# Reshaping an antibody against an XRE family regulator

The starting design was an antibody Fv modelled against a largely helical surface of an XRE family transcriptional regulator from Enhydrobacter aerosaccus. The structures and binding effects described here are plausible, but all were computed rather than measured.

Target: MDMRKLVGRNVRRIRLKKGLTQEKLVDISGFSQQYISGLEQGNRNPTVVTVYEIANALGVSHLDLLRPPKRR

Starting design: VH: EVQLQQSGPGLVKPSQTLSLTCAISGDSITSEVVPWNWIRQSPSRGLEWLGRTFYFQRWWNDYAVSVKSRITINPDTSKNQFSLQLNSVTPEDTAVYYCARFEPYDDGYYVTIGSVVWGQGTMVTVSS VL: QAVVTQPASVSGSPGQSITISCTGTSSNLGDGHPVSWYQQHPGKAPKLIIYENSERPSGISYRFSGSKSGNTASLTISGLQAEDEANYYCSSYENYGSFGGGTKVTVL

HC and LC mark the antibody's heavy and light chains, and residues without either label belong to the target. Numbering is sequential along each chain.

In CDR-H2, HC Phe54, HC Phe56 and HC Trp60 covered a patch around Gly19, Leu20 and Ile28. From CDR-H3, HC Asp106 formed salt bridges with Arg13 and Lys17, while the light chain met Arg12 and Leu16. Each step was compared with the reference, the best design so far, and only improvements were carried forward.

## Step 1: HC V33Y and HC P104E

HC Val33 rested against Lys17 and Lys18, and HC Pro104 grazed Lys17. Engineered into the reference, the substitutions sharply loosened predicted binding. No reliable pose emerged, so contacts could not explain the loss.

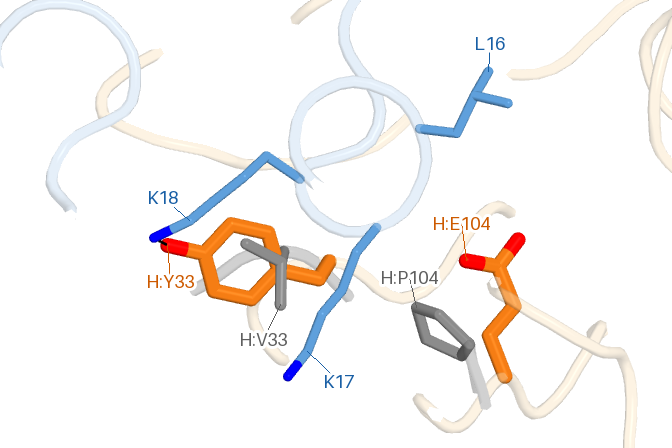
HC V33Y and HC P104E near Lys17 and Lys18, with old side chains gray, new ones orange and target residues blue. Each close-up shows one of several predicted models, with close polar atoms joined by dashes; a bond that most other predictions lack is treated as absent in the text.

## Step 2: HC W60Y and LC G32Y

HC Trp60 lay against Lys24 and Ile28, and the LC Gly32 backbone hydrogen-bonded to Arg12. For modelled binding, the pair was very harmful. HC Tyr60 traded Ile28 for Leu20, and LC Tyr32 met Arg9 and Arg12. Bonds to Asp27 and Lys70 vanished elsewhere, suggesting a wider disturbance of the fit.

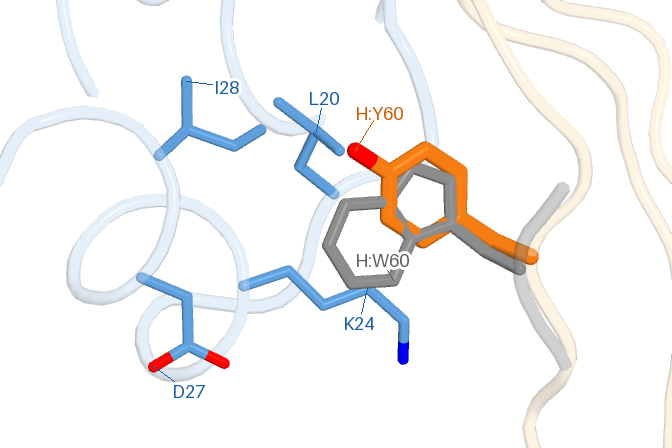
HC W60Y beside Leu20, Lys24 and Ile28.

## Step 3: HC R58K and LC Y93F

HC Arg58 formed a salt bridge with Asp27, and LC Tyr93 hydrogen-bonded to the Leu16 backbone. These substitutions were expected to leave affinity roughly intact. Both replacements merely brushed their partners, so neither bond seemed essential.

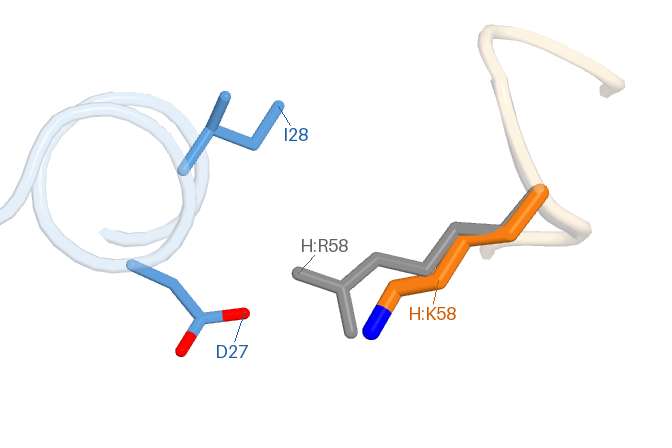
HC R58K near Asp27 and Ile28.

## Step 4: HC V33T and HC P104V

HC Val33 contacted Lys17 and Lys18, whereas HC Pro104 scarcely reached Lys17. The variant won on predicted affinity and became the reference. HC Val104 now packed against Lys17 while HC Thr33 eased away. Valine may have suited the lysine's hydrocarbon stem, though neither substitution was tested alone.

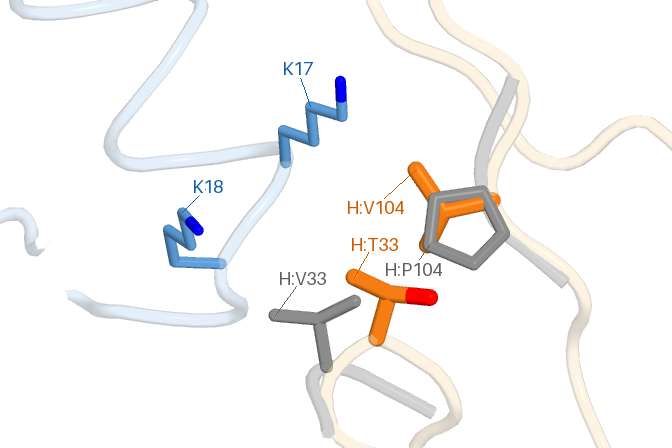
HC V33T and HC P104V beside Lys17 and Lys18.

## Step 5: HC E32Q and HC F56V

HC Glu32 grazed Lys18, while HC Phe56 nestled among Lys18, Leu20, Ile28 and Leu58. Built into the reference, the pair greatly weakened computed binding. There was no dependable pose, but valine was plausibly too short to cover that hydrophobic patch.

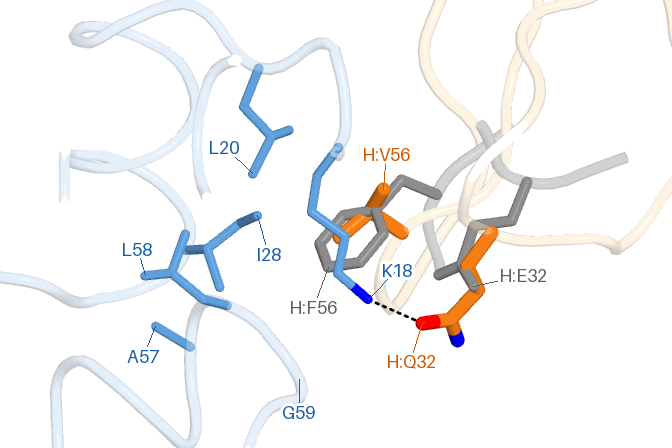
HC F56V and HC E32Q with Lys18, Leu20, Ile28 and Leu58.

## Step 6: HC G108V and HC Y109E

HC Gly108 skimmed Arg13, Pro69 and Lys70, and HC Tyr109 leaned on Arg9, Pro69 and Arg72. For predicted binding, the changes were very damaging. HC Val108 engaged Arg13, Arg67 and Lys70, but HC Glu109 made only glancing contacts. Replacing glycine may have restricted the loop's shape.

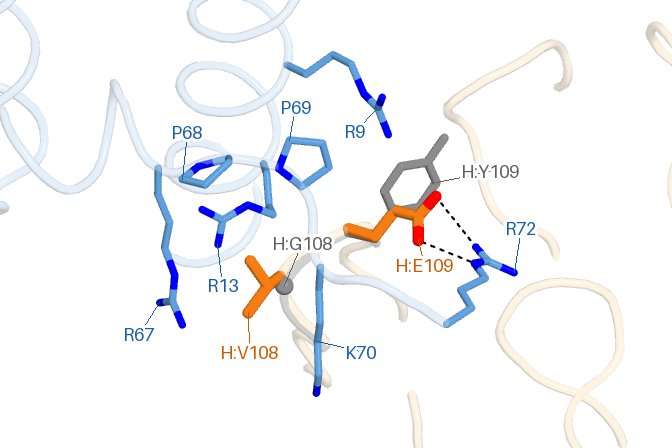
HC G108V and HC Y109E among Arg9, Arg13, Lys70 and Arg72.

## Step 7: HC T33Q and LC E94D

HC Thr33 brushed Lys17, while LC Glu94 paired with Arg12 and touched Leu16. The substitutions were expected to leave affinity about the same. The shorter LC Asp94 lost its contacts, perhaps offset by HC Gln33 packing against Lys17 and HC Tyr109 against Lys70.

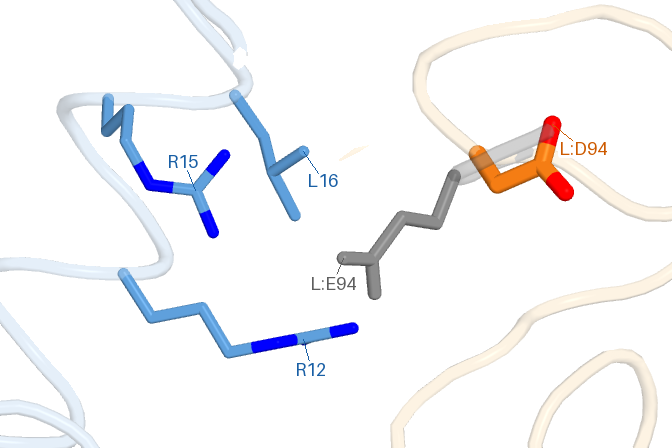
LC E94D near Arg12 and Leu16.

## Step 8: HC Y109H and HC Y110D

Both tyrosines touched Arg72, and HC Tyr109 also met Arg9 and Pro69. Against the reference, the variant tied on modelled affinity. HC His109 hydrogen-bonded to Arg9 and Lys70, and HC Asp110 formed salt bridges with Arg9 and Arg72. Polar bonds apparently made up for the tyrosine rings.

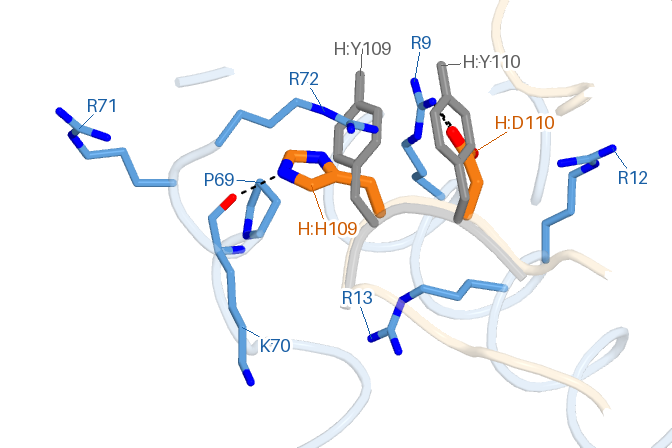
HC Y109H and HC Y110D with Arg9, Lys70 and Arg72.

## Step 9: HC G108P and LC G32S

HC Gly108 lightly touched Arg13, Pro69 and Lys70, and the LC Gly32 backbone held Arg12. Introduced together, the substitutions severely loosened predicted binding. No trustworthy pose resulted. Rigid proline may have forbidden a backbone shape that glycine allowed.

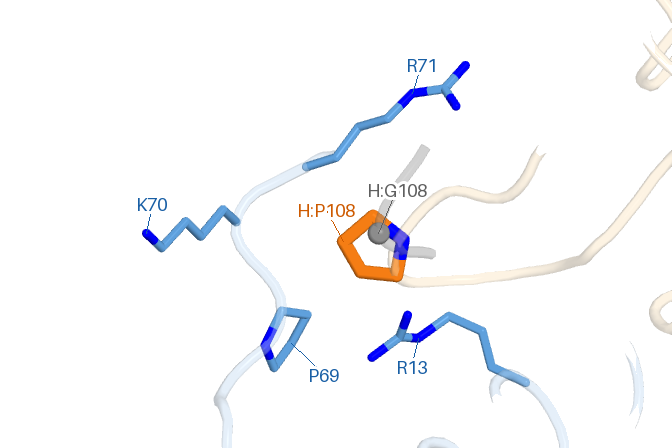
HC G108P near Arg13, Pro69 and Lys70.

## Step 10: HC F54Q and LC Y96R

HC Phe54 covered Gly19 and Lys24, while LC Tyr96 had no lasting contact. For computed binding, the pair was very harmful. HC Gln54 hydrogen-bonded to the Lys17 backbone, but its neighbours lost Ile28 packing and salt bridges to Asp27 and Lys24. LC Arg96 found no partner. The phenyl ring may have braced CDR-H2.

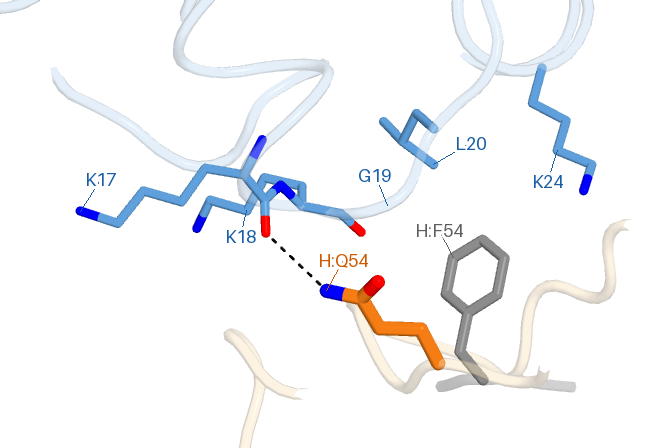
HC F54Q beside Lys17, Gly19 and Lys24.

## Step 11: HC T112S and LC G32D

HC Thr112 had no stable target contact, and LC Gly32 bonded to Arg12 through its backbone. The substitutions were expected to raise affinity, and both joined the reference. LC Asp32 kept that bond and added a salt bridge to Arg9, while HC Ser112 stayed uninvolved. Charge pairing was a plausible cause, though not isolated.

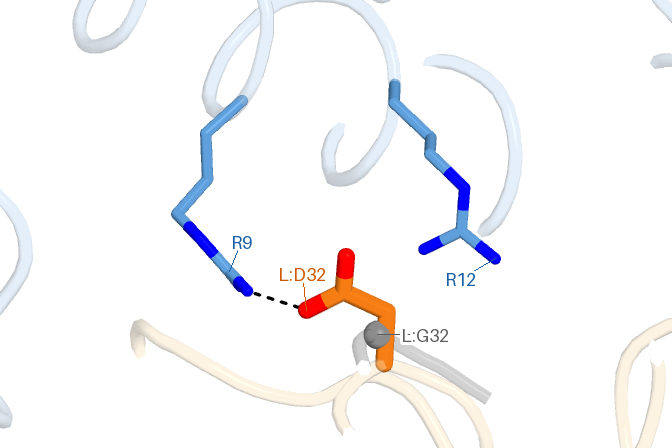
LC G32D beside Arg9 and Arg12.

## Step 12: HC F56S and LC Y96T

HC Phe56 sat among Lys18, Leu20, Ile28 and Leu58, and LC Tyr96 now grazed Leu16 and Gly19. Against the reference, the variant lost heavily on predicted affinity. Its pose was uncertain, but small, polar serine probably left the hydrophobic patch uncovered.

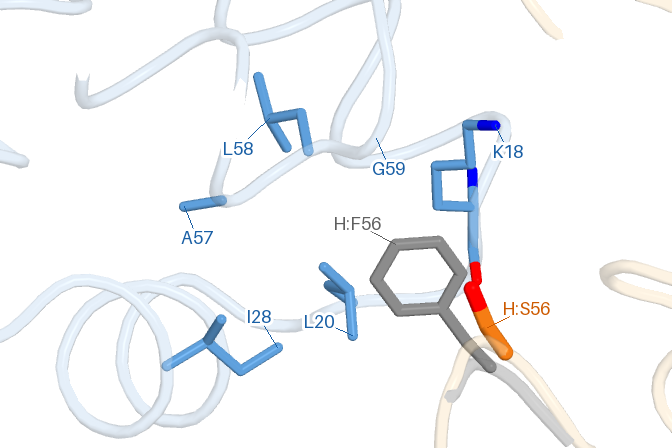
HC F56S laid onto the earlier design's pose, near Leu20, Ile28 and Leu58.

## Step 13: HC F54I and LC D32W

HC Phe54 spanned Gly19, Leu20 and Lys24, and LC Asp32 held Arg9 and Arg12. Placed in the reference, the pair loosened modelled binding. HC Ile54 only skimmed the surface, and LC Trp32 lay against both arginines without a salt bridge. Either loss could have mattered.

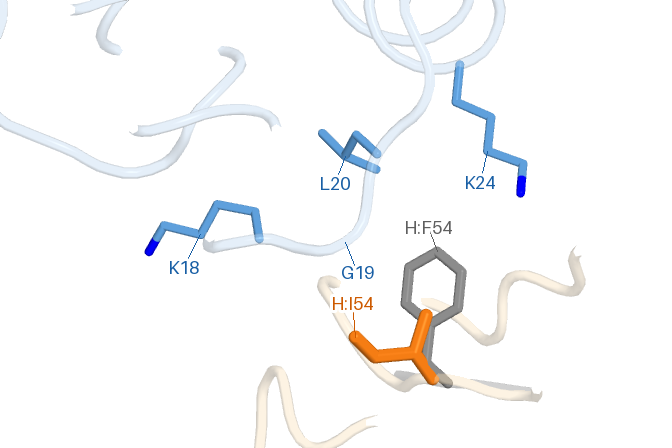
HC F54I near Gly19, Leu20 and Lys24.

## Step 14: LC E55K and LC Y96L

LC Glu55 lacked a steady partner, and LC Tyr96 brushed Leu16 and Gly19. For predicted binding, the changes were inconsequential. LC Lys55 sat near the like-charged Arg72, and LC Leu96 fell out of contact, suggesting that both positions were peripheral.

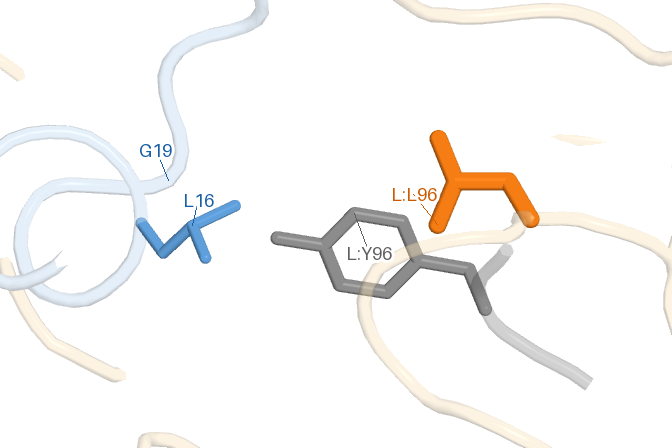
LC Y96L near Leu16 and Gly19.

## Step 15: HC P35L and HC S115K

Neither HC Pro35 nor HC Ser115 consistently touched the target. The substitutions were expected to raise affinity and were carried forward. HC Leu35 just reached Gly19, and HC Lys115 made no stable contact. Packing on Lys17 passed from HC Val111 to HC Val104, and HC Tyr109 lost a hydrogen bond to Arg9. These shifts did not clearly explain the gain.

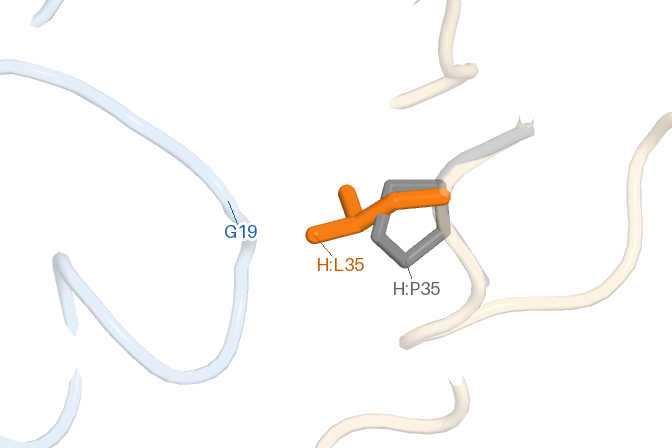
HC P35L near Gly19.

## Step 16: HC F56S and HC Q57E

HC Phe56 occupied its hydrophobic patch, while HC Gln57 skimmed Ile28, Asn56, Ala57 and Gly59. Against the reference, the variant lost badly on computed affinity. HC Ser56 only grazed Lys18, and neighbouring contacts with Lys24 and Asp27 disappeared. A new salt bridge from HC Glu57 to Lys18 apparently could not replace the ring.

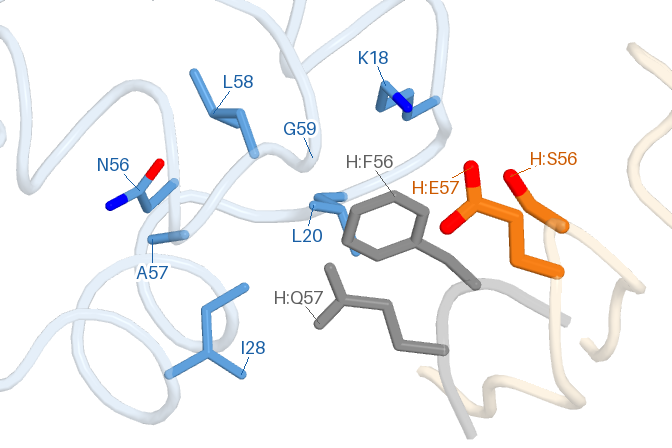
HC F56S and HC Q57E with Lys18, Leu20, Ile28 and Leu58.

## Step 17: HC Y109D and LC Y93V

HC Tyr109 lay against Arg9, Lys70 and Arg72, and LC Tyr93 held Leu16. Engineered into the reference, the pair weakened predicted binding. HC Asp109 gained a salt bridge to Arg9 as LC Asp32 lost its own, and LC Val93 left Leu16. The two acids may have competed for one arginine.

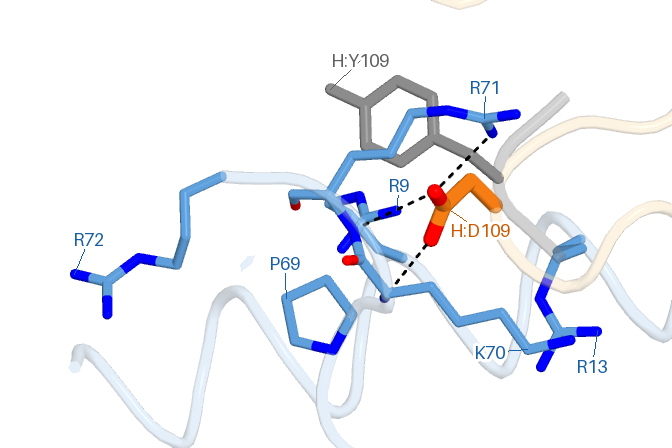
HC Y109D among Arg9, Lys70, Arg71 and Arg72.

## Step 18: HC F54L and LC E94I

HC Phe54 covered Gly19, Leu20 and Lys24, and LC Glu94 paired with Arg12. For modelled binding, the substitutions were very harmful. HC Leu54 retained only Gly19, and LC Ile94 exchanged the salt bridge for contact with Leu16. Reduced packing and lost charge may both have contributed.

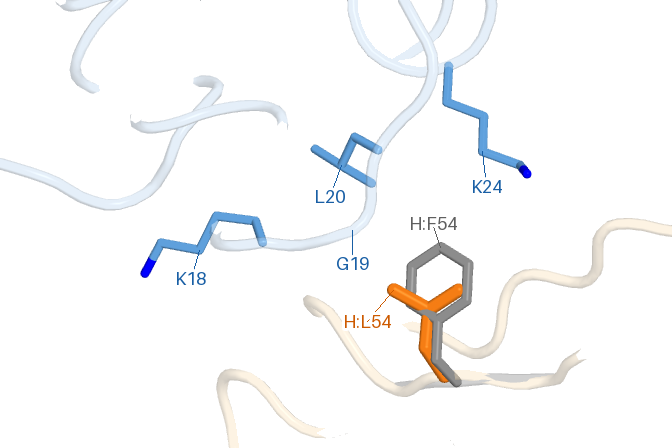
HC F54L beside Gly19, Leu20 and Lys24.

## The resulting design

The best design came from step 15, with predicted binding far better than at the start. It carried HC V33T, HC P35L, HC P104V, HC T112S, HC S115K and LC G32D.

Final design: VH: EVQLQQSGPGLVKPSQTLSLTCAISGDSITSETVLWNWIRQSPSRGLEWLGRTFYFQRWWNDYAVSVKSRITINPDTSKNQFSLQLNSVTPEDTAVYYCARFEVYDDGYYVSIGKVVWGQGTMVTVSS VL: QAVVTQPASVSGSPGQSITISCTGTSSNLGDDHPVSWYQQHPGKAPKLIIYENSERPSGISYRFSGSKSGNTASLTISGLQAEDEANYYCSSYENYGSFGGGTKVTVL

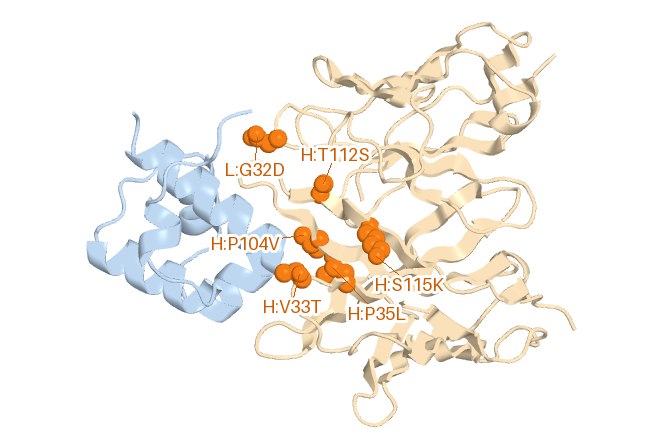
The final complex, with the target pale blue, the antibody pale orange and substituted side chains as orange spheres.

## What this target wants

The predictions favored aromatic rings over the patch around Leu20 and Ile28, supplied by HC Phe54, HC Phe56 and HC Trp60. Every variant that replaced one fared worse, although each carried a second substitution.

Along the target's basic helix, they favored well-placed acids: HC Asp106 for Arg13 and Lys17, LC Asp32 for Arg9 and, less strictly, LC Glu94 for Arg12. Compact HC Thr33 and HC Val104 suited Lys17, and flexible glycine appeared preferable at HC position 108.

The changes to avoid were shrinking the CDR-H2 aromatics, replacing that glycine and putting a bulky ring at LC position 32. Even on this positively charged surface, trading an aromatic contact for a salt bridge never improved predicted binding.